Nanobody swaps against a cyanobacterial anti-sigma factor antagonist

The surface this nanobody covered on its target, an anti-sigma factor antagonist from Cyanobacteriota, consisted of the N-terminal strand and the flanking helices, with hydrophobic patches bordered by glutamates. All structures and outcomes here were computed, not measured.

Target: MQLFRLTGLIDAFSEPAFRKVLTKCIEEGPQHLILDLSKIEFIDSSGLGVLVQLAKKVQDGGGTLQIVSNPRVTQTVKLVRLEKFLSLQPDLSTALANIETADSAGK

Starting nanobody: QVQLVESGGGMVQPGGSLRLSCAASGFTFSIAYMSWVRRAPGKGPEWVSDINAIVGSIYYADSVKGRFTISRDNAKNTLYLQMNSLKPEDTALYYCVKIGVGPGYTRYSWGQGTQVTVSS

Co-folded model of the target and the binder:
């Protein structure tokens, strides 16, 4: 399992470096991945697009992506109707529990 | 690829002792920032102890100070947690964690965990 805690901003300026690191992690093999965004101050449409692309890549590889959110990030995701494509969780404990369930299912 | 394999968990009575081991590979162990994290049933993760190889600093959560000792053996690429005077509250799944700091993020690579159960 891999956990990434991000700070600051996720926007068109910052997302290329973030995307590169996470893409490399996913390509190392099937991953149970948590992105902890609880400390993120802002996310724009470029950042949201990267999250959806990473979620699809993890799922296509047979892994699991869980996102620990905050009220601002959750509001932004819901405003653009992306909540069905992202597994947003209120805290790390819930995200961990969901990964354990996926592990037991053998996927 | 980072690999971390925990062992040494089990069932023990209150006041007993256990030593957890974490076999590490896929990175330079001797300079790594390592931690033990535990998760009790129905609770979130608790950061029990950290060891920073480069500066030699060690951290313990208040709940385990004086009872638990983190250590490592660079020749064996192994991290240890000596747990003494165990209490029922120490019952949890214990994870070995490698901590990597990057620009704008922190990466935590976790093992599978080893179960510790403290009961009468």
């Amino acid at each position: 399992m891999q956990l990434f805690r991000l700070t600051g901003l996720i926007d068109a300026f910052s997302e290329p470096a973030f995307r590169k690191v996470l893409t490399k992690c996913i390509e190392e093999g099937p991953q149970h991945l948590i992105l902890d965004l609880s400390k993120i101050e802002f996310i724009d449409s470029s950042g949201l697009g990267v999250l959806v692309q990473l979620a699809k890549k993890v799922q296509d590889g047979g892994g699991t992506l869980q996102i620990v959110s905050n009220p601002r990030v959750t509001q932004t995701v819901k405003l653009v109707r992306l909540e069905k494509f992202l597994s947003l969780q209120p805290d790390l404990s819930t995200a961990l529990a969901n990964i354990e369930t996926a592990d037991s299912a053998g996927k | 690829q980072v690999q971390l394999v925990e062992s040494g968990g089990g069932m023990v009575q209150p006041g007993g002792s256990l030593r957890l081991s974490c076999a590490a590979s896929g990175f330079t162990f001797s300079i790594a920032y390592m931690s033990w994290v535990r998760r009790a049933p129905g609770k979130g993760p608790e950061w029990v102890s950290d060891i920073n190889a480069i500066v030699g600093s060690i951290y313990y959560a208040d709940s385990v100070k004086g009872r638990f000792t983190i250590s490592r053996d660079n020749a064996k690429n192994t991290l240890y947690l000596q747990m003494n005077s165990l209490k029922p509250e120490d019952t949890a799944l214990y994870y070995c964690v490698k901590i990597g700091v990057g620009p704008g993020y922190t990466r935590y690579s976790w093992g599978q965990g080893t179960q510790v159960t403290v009961s009468s």

Numbering is sequential along each chain, not by an antibody scheme. In the starting model, binder CDR3 and Trp110 paired backbone to backbone with target Met1, Leu3, Arg5 and Thr7. In the binder framework, Pro45 rested on target Leu92 and Leu96, and Arg39 formed a salt bridge with target Glu100.

1. The swap p.Ile31Lys replaced a CDR1 residue with no steady target contact. Predicted binding improved, and the swap was kept. Lys31 made no lasting contact either, although binder Arg39 gained packing and a hydrogen bond with target Ser93. How the swap helped was unclear.

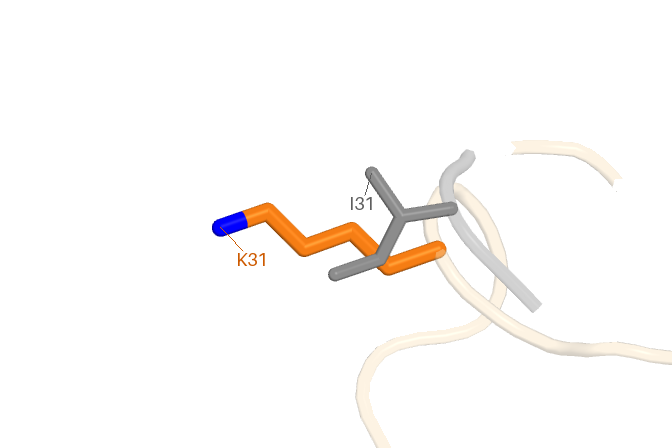
The p.Ile31Lys site (old side chain gray, new orange), with no target residue, elsewhere blue, near enough to draw. Only one of the repeated predictions is pictured each time, with dashes for its possible hydrogen bonds; the description keeps to bonds found in a majority of the models.

2. In p.Thr28Asp/p.Ala32Ser/p.Gly102Phe/p.Gly104Trp, only Gly104 had engaged the target, pairing with its Thr7 backbone. This mutant outperformed the best design so far in silico and replaced it. Trp104 kept the pairing, added a hydrogen bond to Thr7 and lay against target Leu6, Ala17, Phe18 and Val21. The other new residues made no steady contact. Covering that hydrophobic patch probably helped, though the swap was not isolated.

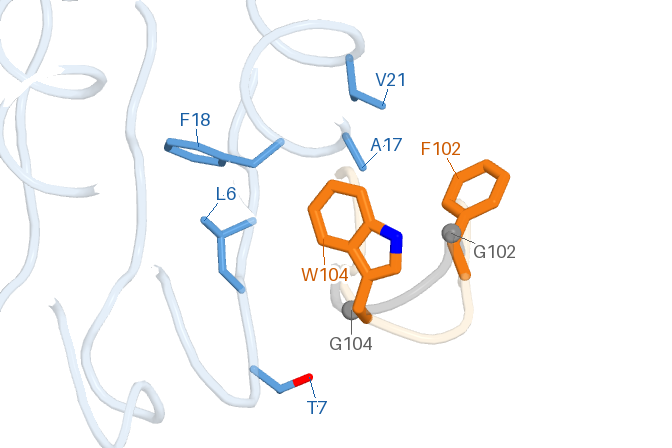
The swaps p.Gly102Phe/p.Gly104Trp beside target Leu6, Thr7, Ala17, Phe18 and Val21.

3. The mutant p.Trp104Tyr/p.Tyr105Ile/p.Arg107Asn/p.Tyr108Ala changed that tryptophan and its neighbours. Tyr105 had touched target Phe4, Leu6 and Val21, and Tyr108 target Leu3. Arg107 had hydrogen-bonded to target Gln2, leaned on Phe4 and Cys25, and formed a salt bridge with Glu28. Predicted binding was greatly reduced. No reliable pose emerged, perhaps because so many contacting side chains shrank together.

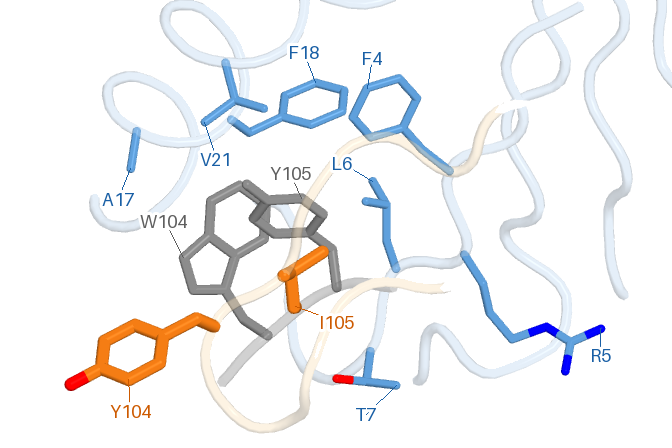
The swaps p.Trp104Tyr/p.Tyr105Ile, laid onto the earlier pose, near target Phe4, Leu6, Phe18 and Val21.

4. With p.Tyr105Val/p.Arg107Leu, both residues lying on target Phe4 became aliphatic. The mutant underperformed badly in silico. Val105 touched target Phe4, Leu6 and Phe18, while Leu107 reached Gln2 and Phe4 without arginine's polar bonds. Binder Trp104 also shifted off target Leu6 and Phe18 toward Ser14, so lost charge pairing and disturbed packing may both have mattered.

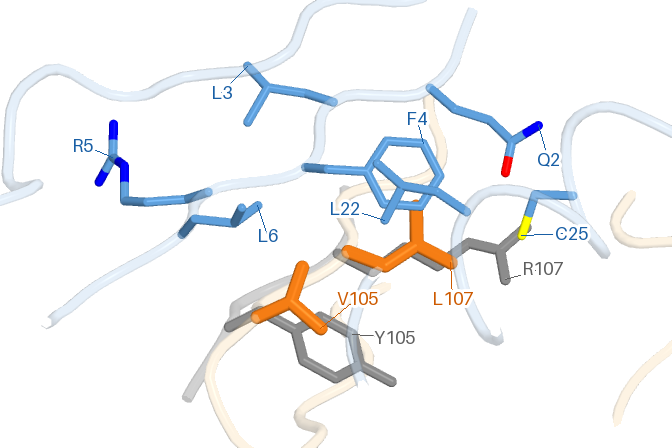
The swaps p.Tyr105Val/p.Arg107Leu with target Gln2, Phe4, Leu6 and Cys25.

5. In CDR2, p.Ser57Thr added a methyl group to a residue without a stable target contact. Predicted binding was essentially unchanged, and the swap was dropped. Thr57 likewise stayed off the target, which probably explained the indifference.

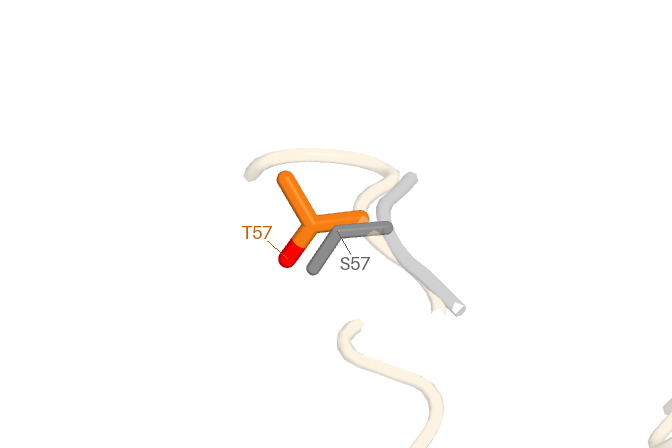
The p.Ser57Thr site, with no target residue close enough to show.

6. The pair p.Arg107Ser/p.Ser109Ala replaced residues that had both hydrogen-bonded to target Gln2. A large reduction in predicted binding followed, and the complex could not be modelled confidently. Serine presumably could not span arginine's distance to target Glu28, and alanine lacked a hydroxyl for Gln2.

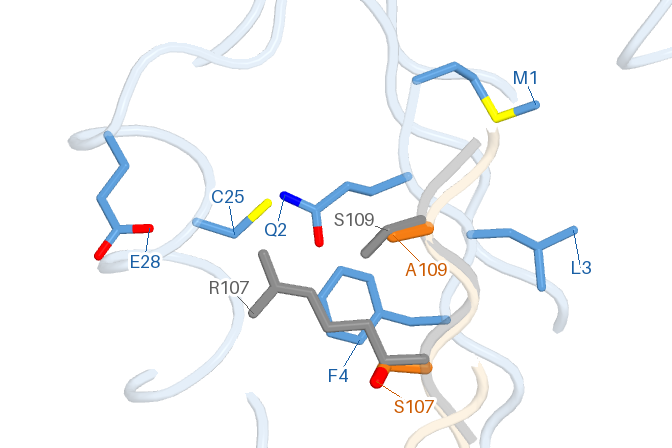
The swaps p.Arg107Ser/p.Ser109Ala near target Gln2, Phe4 and Glu28.

7. Alone, p.Ser109Lys exchanged the serine bonded to target Gln2 for a long, charged residue. Predicted binding was sharply reduced, with no dependable pose. This position may need a small hydrogen-bonding side chain to fit beside the paired strand.

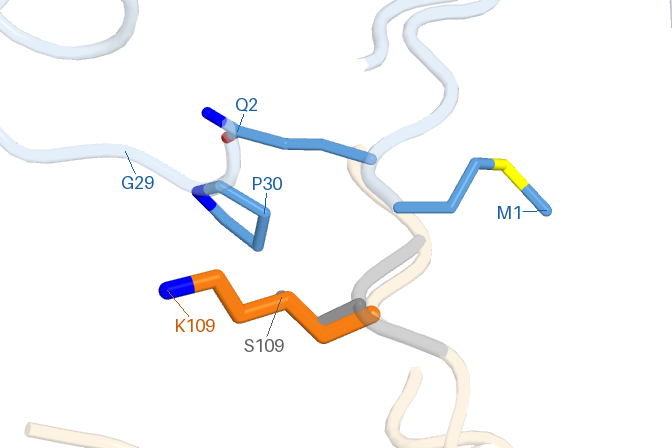
The swap p.Ser109Lys with target Met1, Gln2, Gly29 and Pro30.

8. The swaps p.Thr106His/p.Arg107Lys/p.Tyr108His/p.Ser109Thr covered the stretch facing target Gln2 through Arg5, where binder Thr106 had paired with the Arg5 backbone. In silico, the mutant underperformed by a wide margin. Its placement was uncertain, but keeping a positive charge at binder position 107 was evidently insufficient in this combination.

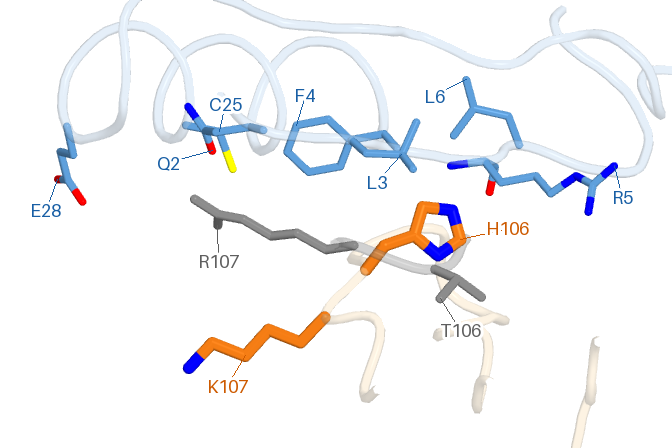
The swaps p.Thr106His/p.Arg107Lys beside target Gln2, Phe4, Arg5 and Glu28.

9. In p.Lys31Phe/p.Gly100Ser/p.Trp104Gly/p.Thr106Ile, the first two residues had lacked steady contacts, Trp104 had covered the hydrophobic patch, and Thr106 had paired with target Arg5. Predicted binding was much reduced, and no convincing pose was found. Losing the indole was a plausible contributor, though the other swaps could have shared the cost.

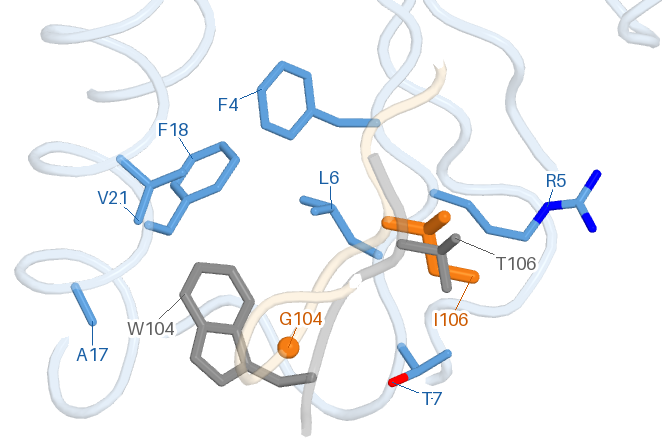
The swaps p.Trp104Gly/p.Thr106Ile, placed on the earlier pose, near target Arg5, Leu6, Phe18 and Val21.

10. The aromatic exchanges p.Trp104Phe/p.Tyr108Trp altered the residues on the hydrophobic patch and on target Leu3, respectively. This mutant strongly underperformed in silico. Trp108 preserved the Leu3 contacts, whereas Phe104 retained only its backbone pairing and contact with target Ala17. That suggested the smaller ring covered too little of the patch, without clearing Trp108.

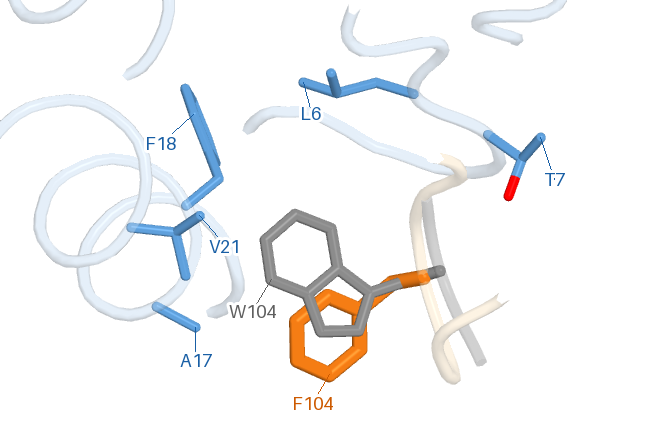
The swap p.Trp104Phe among target Leu6, Thr7, Ala17, Phe18 and Val21.

11. With p.Tyr105Trp/p.Tyr108Met, the tyrosine on target Phe4, Leu6 and Val21 grew, and the one on Leu3 lost its ring. Predicted binding was heavily reduced. Without a trustworthy pose, crowding at binder position 105 remained only a guess.

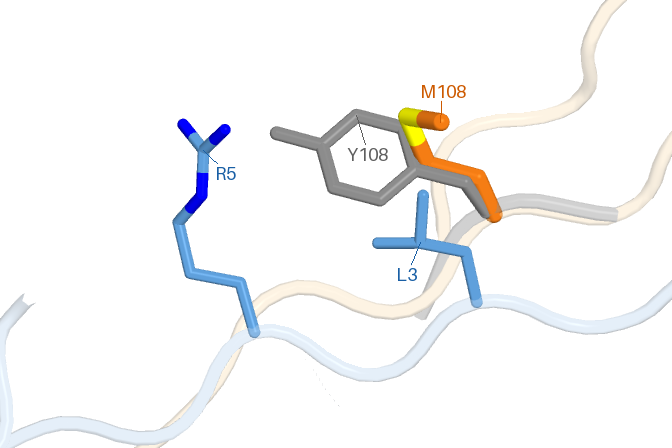
The swap p.Tyr108Met, overlaid on the earlier pose, with target Leu3 and Arg5.

12. The mutant p.Pro103Ser/p.Tyr105Leu/p.Tyr108Val/p.Ser109Thr changed the same tyrosines, the serine bonded to target Gln2 and a proline that grazed target Thr7. It underperformed severely in silico and could not be placed reliably. Smaller packing surfaces and a looser loop were possible causes.

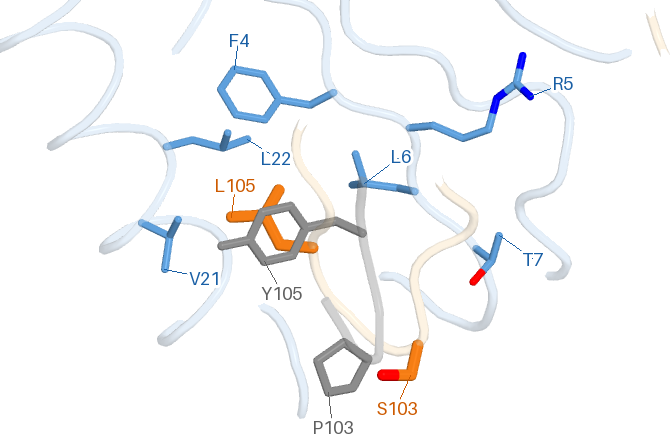
The swaps p.Pro103Ser/p.Tyr105Leu near target Phe4, Leu6, Thr7 and Val21.

13. The reversions p.Asp28Thr/p.Lys31Ile/p.Phe102Gly/p.Trp104Gly removed the tryptophan on the patch and three residues without steady contacts. Predicted binding was reduced. Gly104 still paired with target Thr7 but left the patch bare, again suggesting a contribution from the indole.

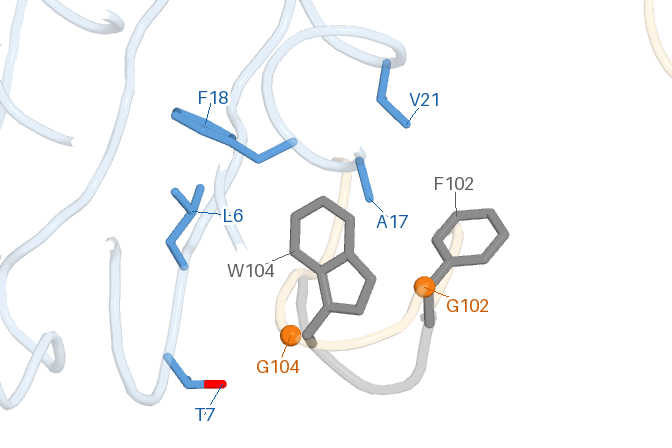
The swaps p.Phe102Gly/p.Trp104Gly beside target Leu6, Thr7, Ala17, Phe18 and Val21.

14. In p.Thr106Gln/p.Arg107Ile/p.Tyr108His/p.Ser109Thr, the old residues had lined the target strand and reached its Glu28. The result was a steep reduction in predicted binding, with no credible pose. Isoleucine could not supply the salt bridge, which was likely part of the cost.

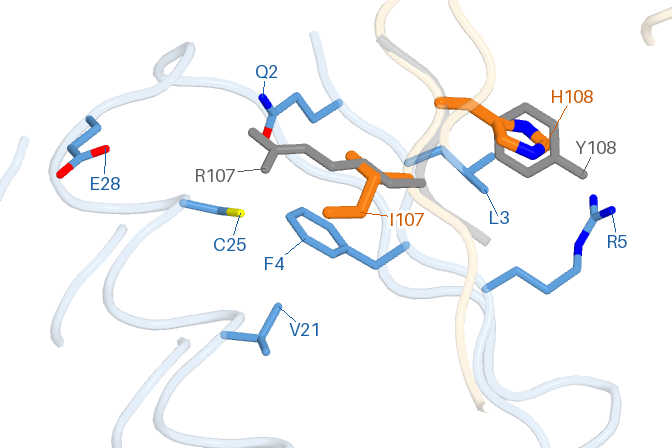
The swaps p.Arg107Ile/p.Tyr108His with target Gln2, Leu3, Phe4 and Glu28.

15. The pair p.Val55Ile/p.Gly100Glu changed CDR2 and CDR3 residues that had no persistent target contact. Predicted binding improved, making this the best design so far. Neither binder Ile55 nor binder Glu100 engaged the target steadily, so the contacts did not explain the gain.

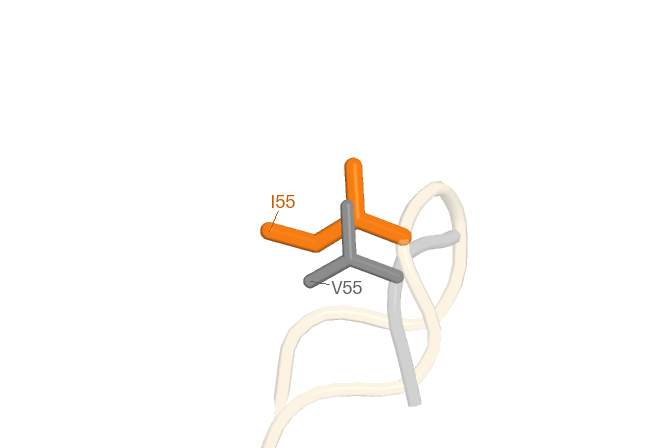
The p.Val55Ile site, with no target residue within drawing distance.

16. On that background, p.Arg107Leu replaced the arginine contacting target Gln2, Phe4 and Glu28. The mutant greatly underperformed in silico. Leu107 still touched Gln2 and Phe4 but lost the hydrogen bond and salt bridge. New contacts from binder Gly44 and Trp110 to target Ser93 and Leu96, respectively, did not compensate. This single swap suggested that arginine's charged tip mattered beyond its packing.

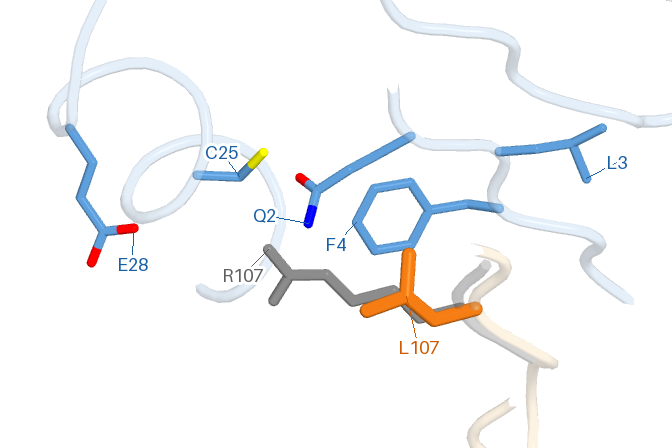
The swap p.Arg107Leu near target Gln2, Phe4, Cys25 and Glu28.

The best design overall was mutant 15, which carried the swaps from mutants 1 and 2 as well as its own. It far outperformed the start in silico, and its interface was modelled with moderate confidence.

Final nanobody: QVQLVESGGGMVQPGGSLRLSCAASGFDFSKSYMSWVRRAPGKGPEWVSDINAIIGSIYYADSVKGRFTISRDNAKNTLYLQMNSLKPEDTALYYCVKIEVFPWYTRYSWGQGTQVTVSS

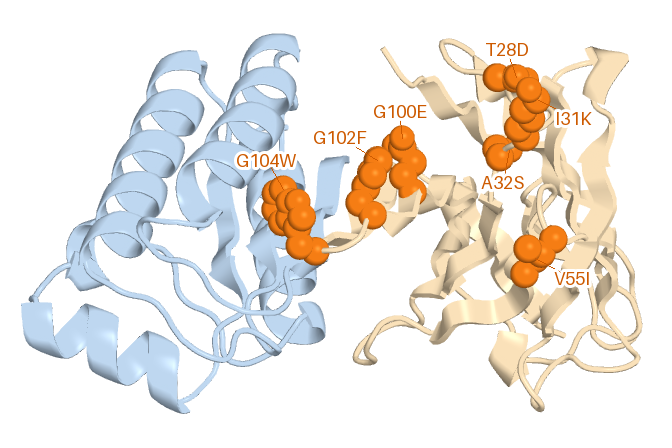
The final complex, with the target pale blue, the binder pale orange and side chains changed from the start as orange spheres.

The predictions favored a CDR3 paired along the target's N-terminal strand, with binder Trp110 on target Met1 and framework Arg39 and Pro45 against the target's C-terminal helix. They favored tryptophan at binder position 104, over target Leu6, Ala17, Phe18 and Val21, and arginine at 107, reaching target Gln2 and Glu28. Small, polar serine was preferred to lysine at binder position 109. Binder Tyr105 on target Phe4, Leu6 and Val21, Thr106 opposite target Arg5, and Tyr108 on target Leu3 also seemed worth keeping, although none was changed alone. The changes to avoid, by these predictions, were shrinking the binder's aromatic at 104, making 107 aliphatic, putting a long charged residue at 109 and rewriting several strand-pairing residues at once.